Student: The target is a DUF4268 domain-containing protein from Flavobacteriia.

Target sequence: MYTKEEAQRLKREFWISFAEKYPRKWILYDTKIKDFSFKFFVDNKKAHVLIDIEMRDAEKRKSYFEKLESLKAILEEEYIKDLVFENKYTLESEKTISRIWVEKLDVSVSNRQYWDEIFDFFNEKMNELERFYLEYEDYIKDI

Starting binder sequence: MTPEEERRMGDLAETVAVMAAIMSKEDAQIFIDYLDEVKKKTKSPRLHRLIERFIEEYYRRQQ

Co-folded model of the target and the binder:
């Protein structure tokens, strides 16, 4: 069992180790669309690569989500498989967002033996999303 | 810190600062807090400015 401070140090080491293995500067770090972001997530059970659509304006949020949903077949065929699309995702803060993700189960950030698997998953999936975004960026932005 | 080690730390900090924009908010904050500590302790003006810009850019995007 890790204290809060020990858990934070472990996550810091995790991310530094990821950056050392994959020193990538994904263009996805700045989509140039406010409240539309690509993210990595990891905890003691799973790792995700996420697209978060967090606009407070529900109509704007829905417009982006529907645009991505309309591309689902192309995404699955040419870029990245097994995406889950959720229009209404409730955060712990009780805020409603839209989220699209791919997941790797049965891994843990607390167990260093899983780190290479998680890093490879993150790198593979974010590269697939980057190829997609480079192709469809202008279409997505045209709302 | 040798000049070579300083250069490697700068390159790593740049990479990880970019990745902070793609981490979950919880994880990014842990790392941003760590970078802020490194900034305050480094003797390298180059590394200090680099980290400072990344932290400022991170918070600006949260607006």
């Amino acid at each position: 069992m890790y204290t809060k401070e020990e858990a934070q140090r472990l996550k810091r080491e995790f991310w530094i180790s990821f950056a050392e293995k994959y020193p990538r500067k994904w263009i996805l770090y700045d989509t140039k669309i406010k409240d539309f972001s690509f993210k990595f997530f990891v905890d003691n059970k799973k790792a995700h690569v996420l697209i978060d659509i967090e606009m407070r304006d529900a109509e704007k949020r829905k417009s982006y989500f529907e645009k991505l949903e309309s591309l689902k077949a192309i995404l699955e065929e040419e870029y990245i498989k097994d995406l889950v699309f959720e229009n209404k995702y409730t955060l712990e803060s009780e805020k409603t967002i839209s989220r699209i993700w791919v997941e790797k189960l049965d891994v843990s950030v607390s167990n260093r033996q899983y780190w290479d698997e998680i890093f490879d998953f993150f790198n593979e999936k974010m590269n697939e999303l980057e190829r997609f975004y480079l192709e469809y960026e202008d279409y997505i932005k045209d709302i | 810190m040798t000049p070579e080690e300083e250069r490697r730390m700068g390159d790593l900090a740049e990479t990880v600062a970019v990745m902070a924009a793609i981490m979950s908010k919880e994880d990014a904050q842990i790392f941003i807090d760590y970078l802020d500590e490194v900034k305050k302790k480094t003797k390298s003006p180059r590394l200090h400015r680099l980290i400072e810009r990344f932290i400022e850019e991170y918070y600006r995007r949260q607006q």

Tutor: All structures and binding changes here are computed predictions, unconfirmed by measurement.

Student: Is binding preserved in the I22K, I30F variant?

Tutor: No, it's predicted to drop, so the start remains the working design. Binder Ile22 rests among target Trp26, Tyr29, Phe38 and Phe40, while binder Ile30 meets target Gln8. Burying a charged lysine among those rings is probably costly, but the variant has no reliable bound structure, and either edit could be responsible.

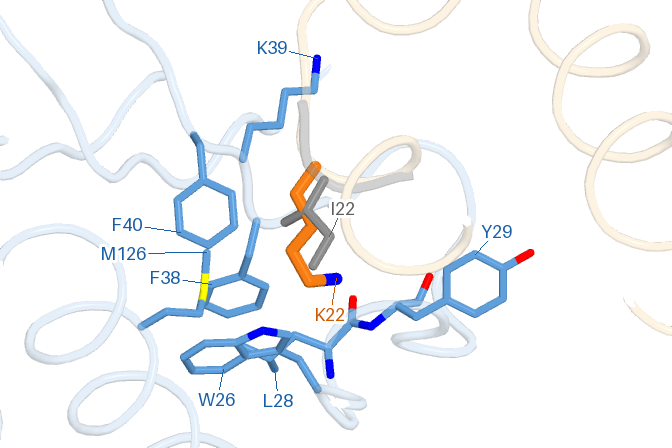
I22K near target Trp26, Tyr29, Phe38 and Phe40, with the old side chain gray, the new one orange and target residues blue. Each close-up shows one of several predicted models, with close polar atoms joined by dashes; the text counts only contacts that most of the models share.

Student: Tell me if E14K with D27L compromises binding.

Tutor: Yes, modelled binding suffers, and both are dropped. Binder Glu14 forms a salt bridge with target Lys25; binder Asp27 forms one with target Lys11 and hydrogen-bonds to target Trp15. Neither replacement can pair with a lysine, which may explain the loss, though the variant's placement is uncertain.

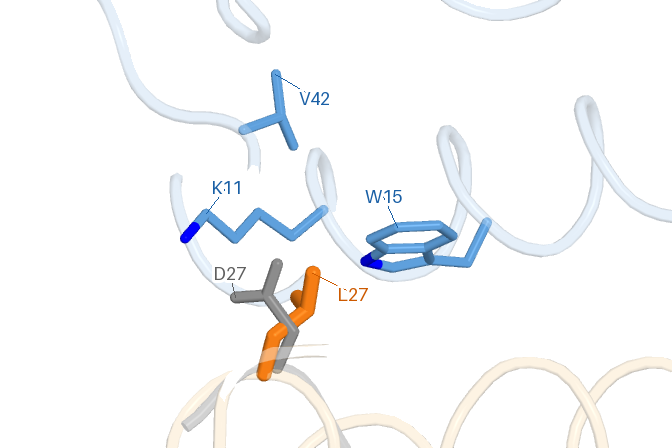
D27L laid onto the earlier design's pose, beside target Lys11, Trp15 and Val42.

Student: I'm worried I22M might wreck binding. Should I be?

Tutor: No, it's expected to enhance it, and this becomes the working design. Binder Met22 keeps isoleucine's aromatic neighbours and its backbone hydrogen bond to target Phe40, and also reaches target Leu28 and Met126. The longer, flexible chain seems to fill this hydrophobic pocket better, even though binder Glu14 loses its salt bridge.

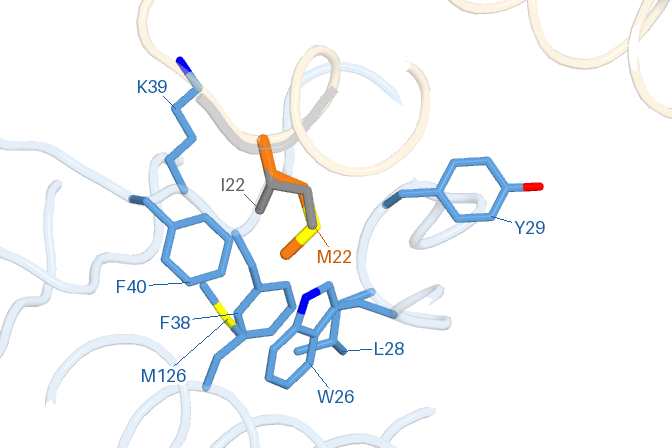
I22M among target Trp26, Leu28, Tyr29, Phe38, Phe40 and Met126.

Student: Is M22I with I30M likely to strengthen binding?

Tutor: No, the prediction is weaker binding, so neither stays. Binder Met30 adds target Gln8 to that position's contacts with Lys11 and Arg12, but binder Ile22 loses target Leu28, Phe38 and Met126. Given the result for I22M alone, poorer pocket filling is the likelier cause.

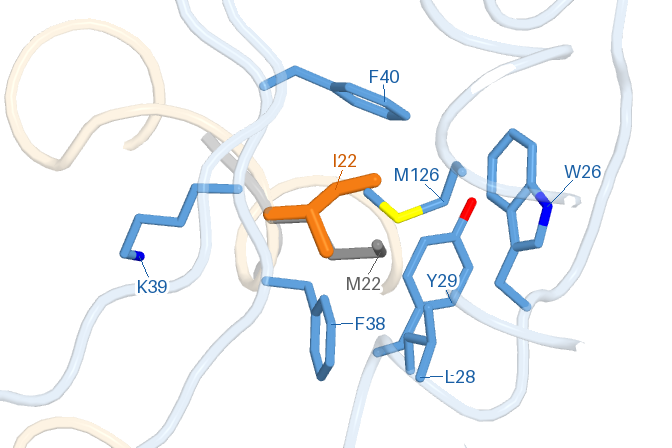
M22I with target Trp26, Leu28, Phe38, Phe40 and Met126.

Student: Could you say whether V18L is a favourable change?

Tutor: It's predicted to be neutral, so valine stays. Binder Leu18 still touches target Lys25 and Tyr29 but loses Trp26, and binder Ala21 parts from target Tyr29. The extra bulk apparently buys no better fit.

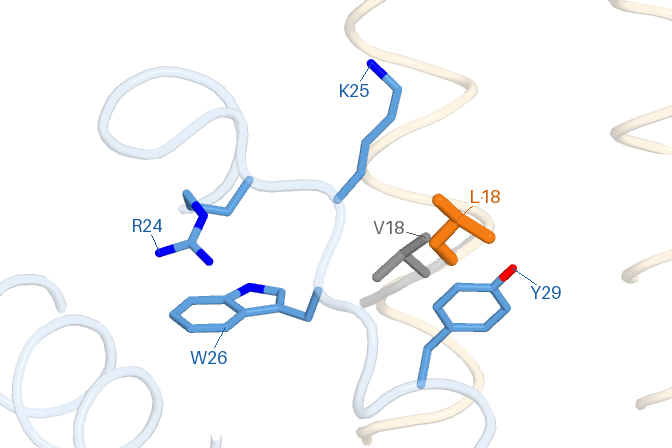
V18L beside target Lys25, Trp26 and Tyr29.

Student: Is binding preserved with Q63K?

Tutor: Yes, essentially preserved in the model, though the edit isn't kept. The binder's terminal Gln63 has no stable partner, and lysine only grazes target Arg56, probably too lightly to matter.

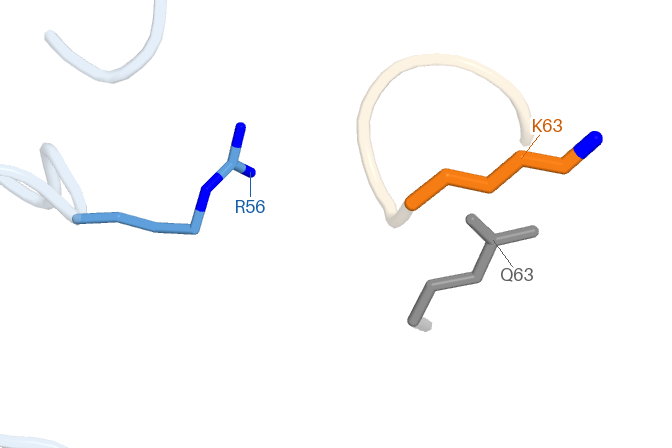
Q63K near target Arg56.

Student: Tell me if E14D with R60A compromises binding.

Tutor: No, computed binding is intact, but neither is adopted. Binder Asp14 makes a salt bridge to target Lys25, where glutamate simply packed, and R60A removes a positive charge near target Lys34. Losses may offset those gains: binder Thr15 gives up its hydrogen bond to target Lys25, and binder Met19 leaves target Trp15.

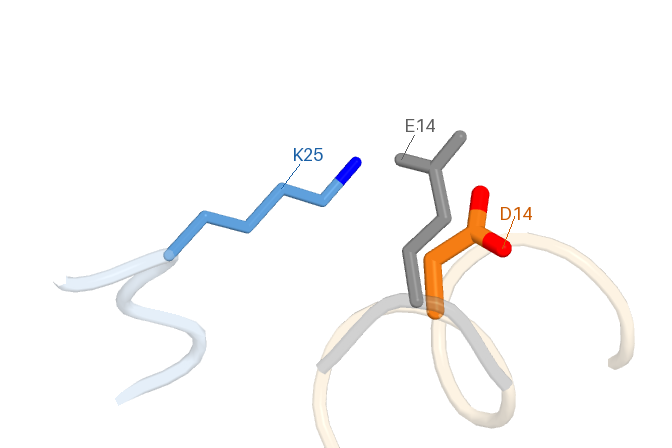
E14D beside target Lys25.

Student: Should I worry about T15F with R60W?

Tutor: No, they seem to leave predicted binding alone, and the working design stands. Binder Phe15 keeps threonine's contact with target Pro23 but loses Ala19 and the hydrogen bond to Lys25. Binder Trp60 removes the like charge near target Lys34 without finding a partner.

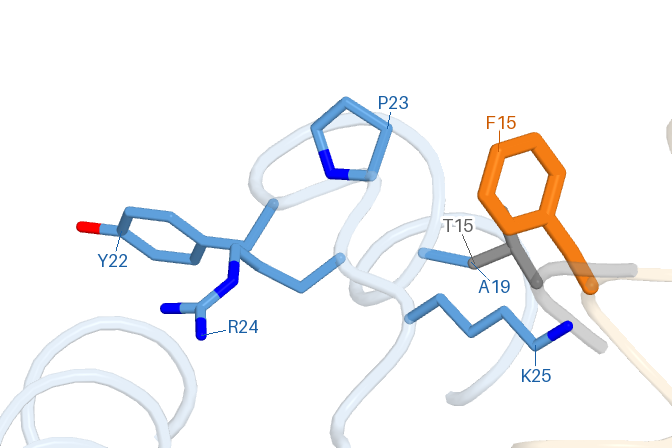
T15F near target Ala19, Pro23 and Lys25.

Student: Is M19L with D27P likely to strengthen binding?

Tutor: No, the prediction is neutral, and neither is retained. Binder Leu19 keeps target Phe18 and Ala19 and trades Trp15 for Phe40. Binder Pro27 loses aspartate's links to target Lys11 and Trp15. New contacts, including binder Leu12 against target Glu20, may compensate.

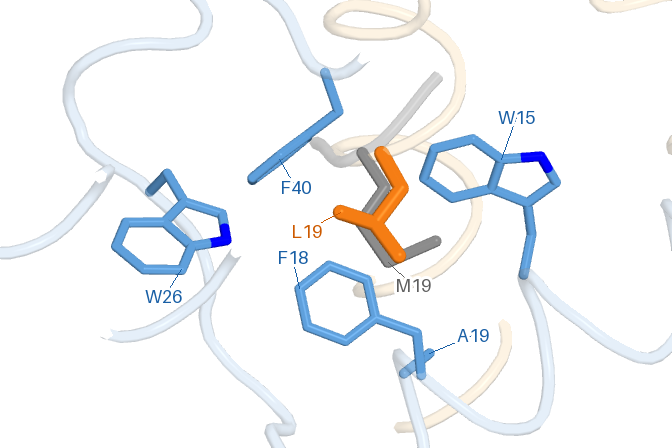
M19L among target Trp15, Phe18, Ala19 and Phe40.

Student: Is V18A a favourable change?

Tutor: It's modelled as neither favourable nor harmful, so valine remains. Binder Ala18 touches target Tyr29 but no longer reaches Lys25 or Trp26. Either that packing matters little, or gains such as binder Tyr34 meeting target Ile16 make up for it.

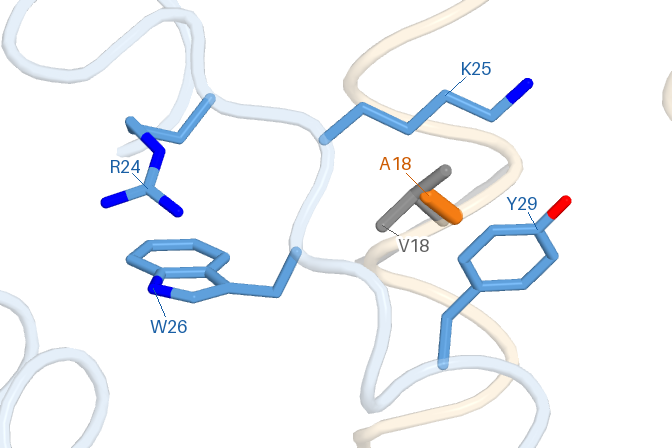
V18A beside target Lys25, Trp26 and Tyr29.

Student: Is binding preserved when E14D and T15F come together?

Tutor: Yes, it's predicted to be about the same, and neither carries forward. Binder Asp14 swaps packing against target Lys25 for a hydrogen bond involving backbone. Binder Phe15 lies along the target's Pro23, Arg24 and Lys25 loop. Binder Arg8 gains salt bridges to target Glu13 and Glu20, but binder Met19 loses target Phe18 and Ala19, perhaps an even trade.

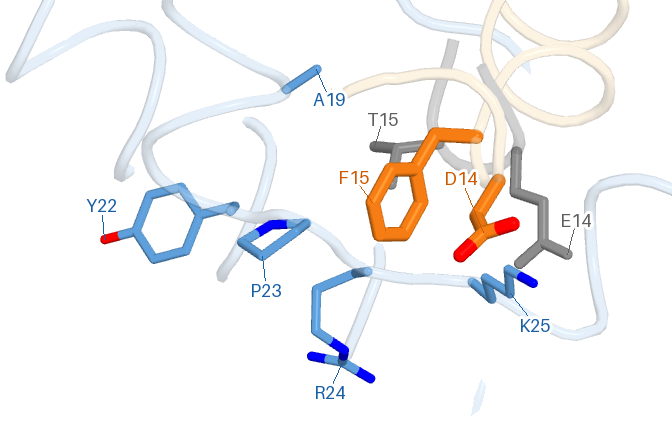
T15F and E14D near target Pro23, Arg24 and Lys25.

Student: Tell me if V16L with V18I compromises binding.

Tutor: It doesn't; predicted binding strengthens, and both join the working design. Binder Val16 has no lasting contact, whereas leucine reaches Ile16 and Ala19 on the target's helix. Binder Ile18 keeps valine's partners, target Lys25, Trp26 and Tyr29. Leucine's added hydrophobic packing is a plausible reason, but neither edit is isolated.

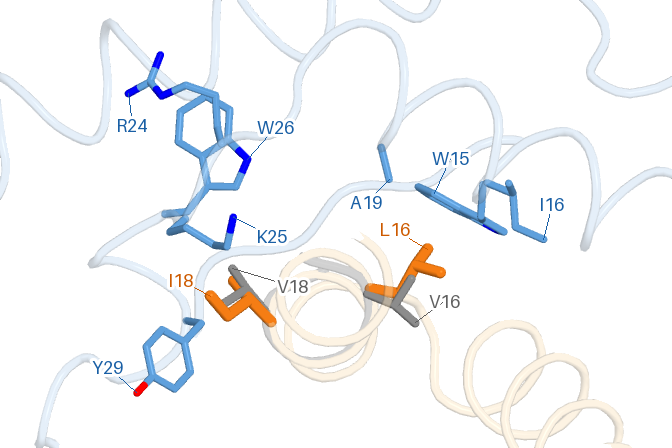
V18I and V16L with target Ile16, Ala19, Lys25, Trp26 and Tyr29.

Student: Might E14W wreck binding?

Tutor: No, it's expected to change little, and glutamate stays. Both side chains lean against target Lys25, so the large ring finds no new partner. Binder Arg61 gains a salt bridge to target Asp30 without evident benefit.

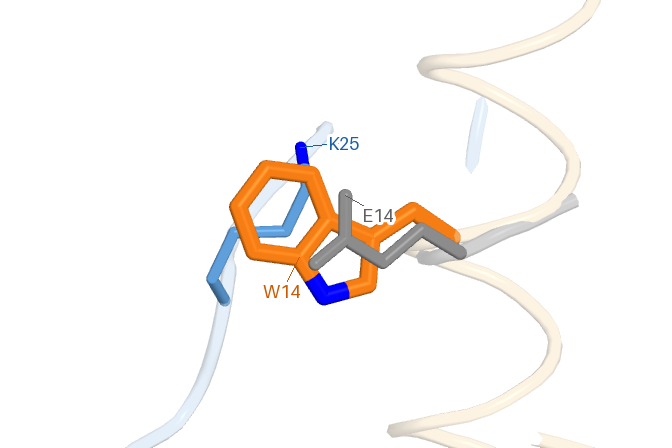
E14W beside target Lys25.

Student: Is I18E with M23Y likely to strengthen binding?

Tutor: No, it's predicted to weaken it, so both are discarded. Binder Glu18 gains a salt bridge to target Lys25 but loses Trp26, while binder Tyr23 touches target Trp15 as methionine does. Binder Leu12 and Thr15 also lose packing. A charge may sit poorly beside the target's aromatic rings, though the tyrosine could share the blame.

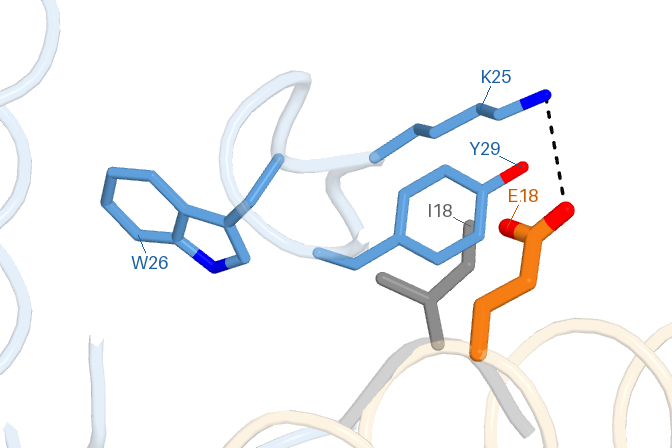
I18E beside target Lys25, Trp26 and Tyr29.

Student: Could you say whether M19I with R61Y is favourable?

Tutor: Neutral, by the prediction, and the working design is unchanged. Binder Ile19 retains target Trp15, Phe18 and Ala19, and binder Tyr61 takes arginine's place against target Tyr29. Each seems to do its predecessor's job.

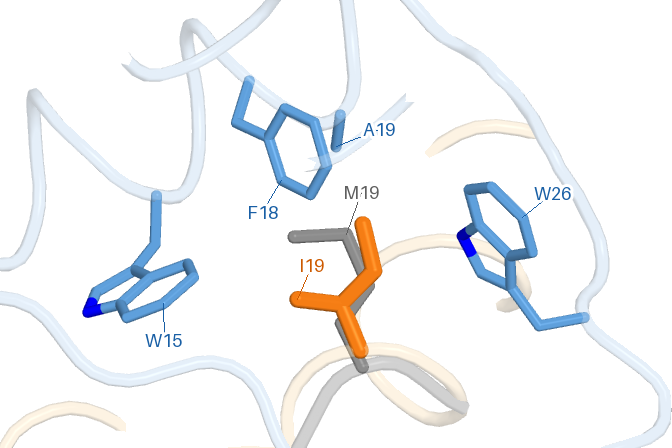
M19I among target Trp15, Phe18 and Ala19.

Student: Is binding preserved in the D27F variant?

Tutor: No, computed binding is reduced, so aspartate stays. Binder Phe27 still touches target Lys11 and Trp15 but makes neither the salt bridge nor the hydrogen bond. Since the proline variant tolerates losing those, part of the cost may come from setting a bulky nonpolar group against that lysine.

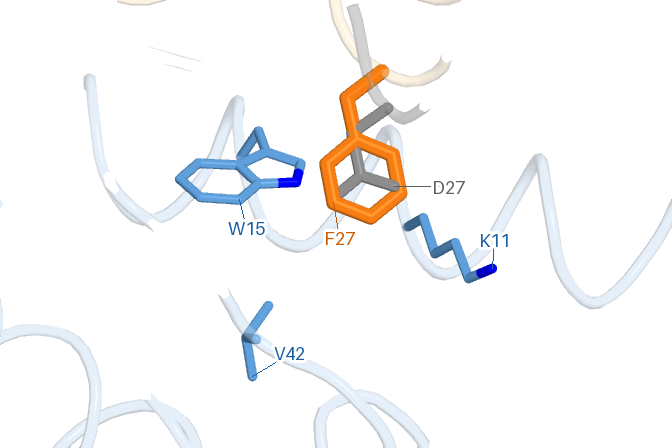
D27F near target Lys11, Trp15 and Val42.

Student: Tell me if M19R with Y34F compromises binding.

Tutor: No, modelled binding holds level, though neither is kept. Binder Arg19 keeps target Phe18, exchanges Trp15 and Ala19 for Trp26, and hydrogen-bonds to the backbone of target Tyr22 and Arg24, which may accommodate its charged tip. Binder Phe34 meets target Arg12 just as tyrosine does.

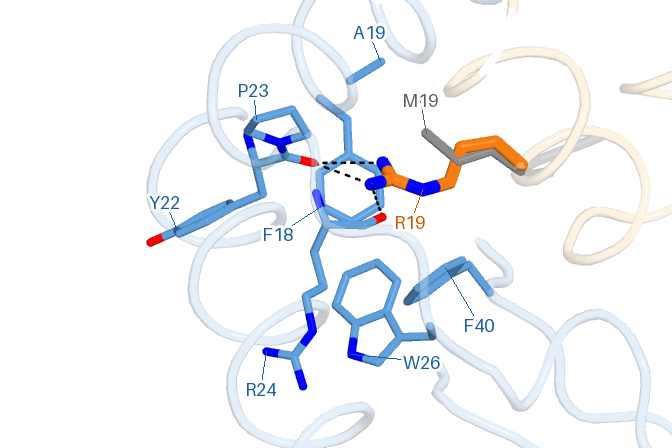
M19R with target Phe18, Tyr22, Arg24 and Trp26.

Student: Should I be worried about I18Y with S24L?

Tutor: No, predicted binding is much the same, and neither is adopted. Binder Tyr18 keeps target Lys25 and Tyr29 but loses Trp26. In the binder's loop, Ser24 only brushes target Phe40, whereas leucine rests against target Lys39 and Phe41. That gain may be cancelled by contacts lost at binder Thr15 and Met19.

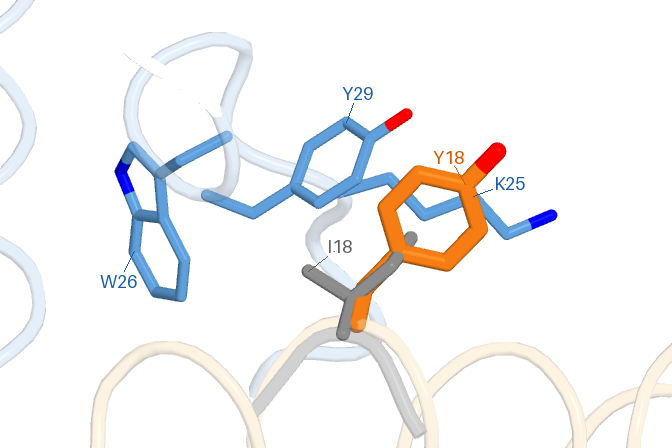
I18Y beside target Lys25, Trp26 and Tyr29.

Student: Is F31I likely to strengthen binding?

Tutor: Yes, the predicted gain is large, and it enters the working design. On the binder's second helix, Phe31 touches target Ile16, while isoleucine packs against target Trp15. Binder Glu37 gains a salt bridge to target Arg12, and binder Arg61 reaches target Asp30. The smaller side chain may let the helix seat better, although these contacts don't fully explain so large a change.

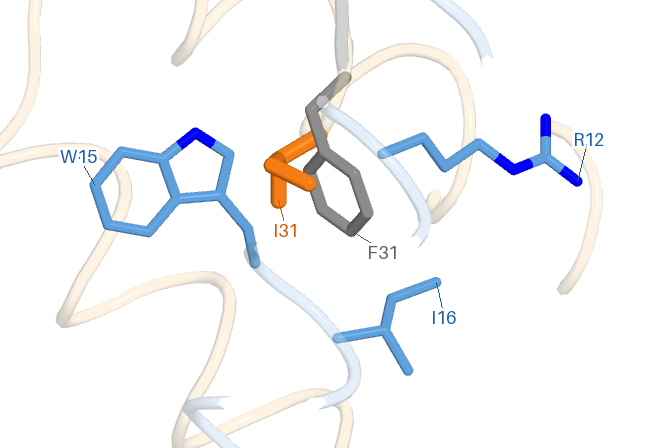
F31I among target Arg12, Trp15 and Ile16.

Student: Which design is best overall?

Tutor: The one carrying V16L, V18I, I22M and F31I, predicted to bind far better than the start.

Its sequence: MTPEEERRMGDLAETLAIMAAMMSKEDAQIIIDYLDEVKKKTKSPRLHRLIERFIEEYYRRQQ

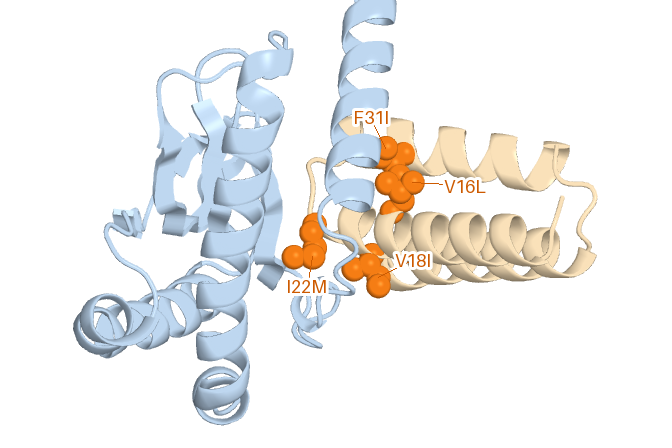
The whole final complex, with the target pale blue, the binder pale orange and side chains that differ from the start as orange spheres.

Student: What does this target want from a binder?

Tutor: The predictions favour well-fitted hydrophobic side chains. The clearest cases are methionine at binder position 22, reaching through the target's aromatic pocket to Leu28 and Met126, and isoleucine at binder position 31, against target Trp15. Binder Leu16 and Ile18 are favoured as a pair, covering target Ile16 and Ala19 and the patch around target Trp26. Binder Asp27 supplies a polar match for target Lys11 and Trp15.

Binder positions 14, 15, 19, 60 and 63 tolerate changes without gaining, and position 18 accepts uncharged side chains of various sizes. The predictions argue against returning to isoleucine at binder position 22 or placing phenylalanine at 27. Lysine at 14 or 22, glutamate at 18 and leucine at 27 also look worth avoiding, though each appears only alongside another edit.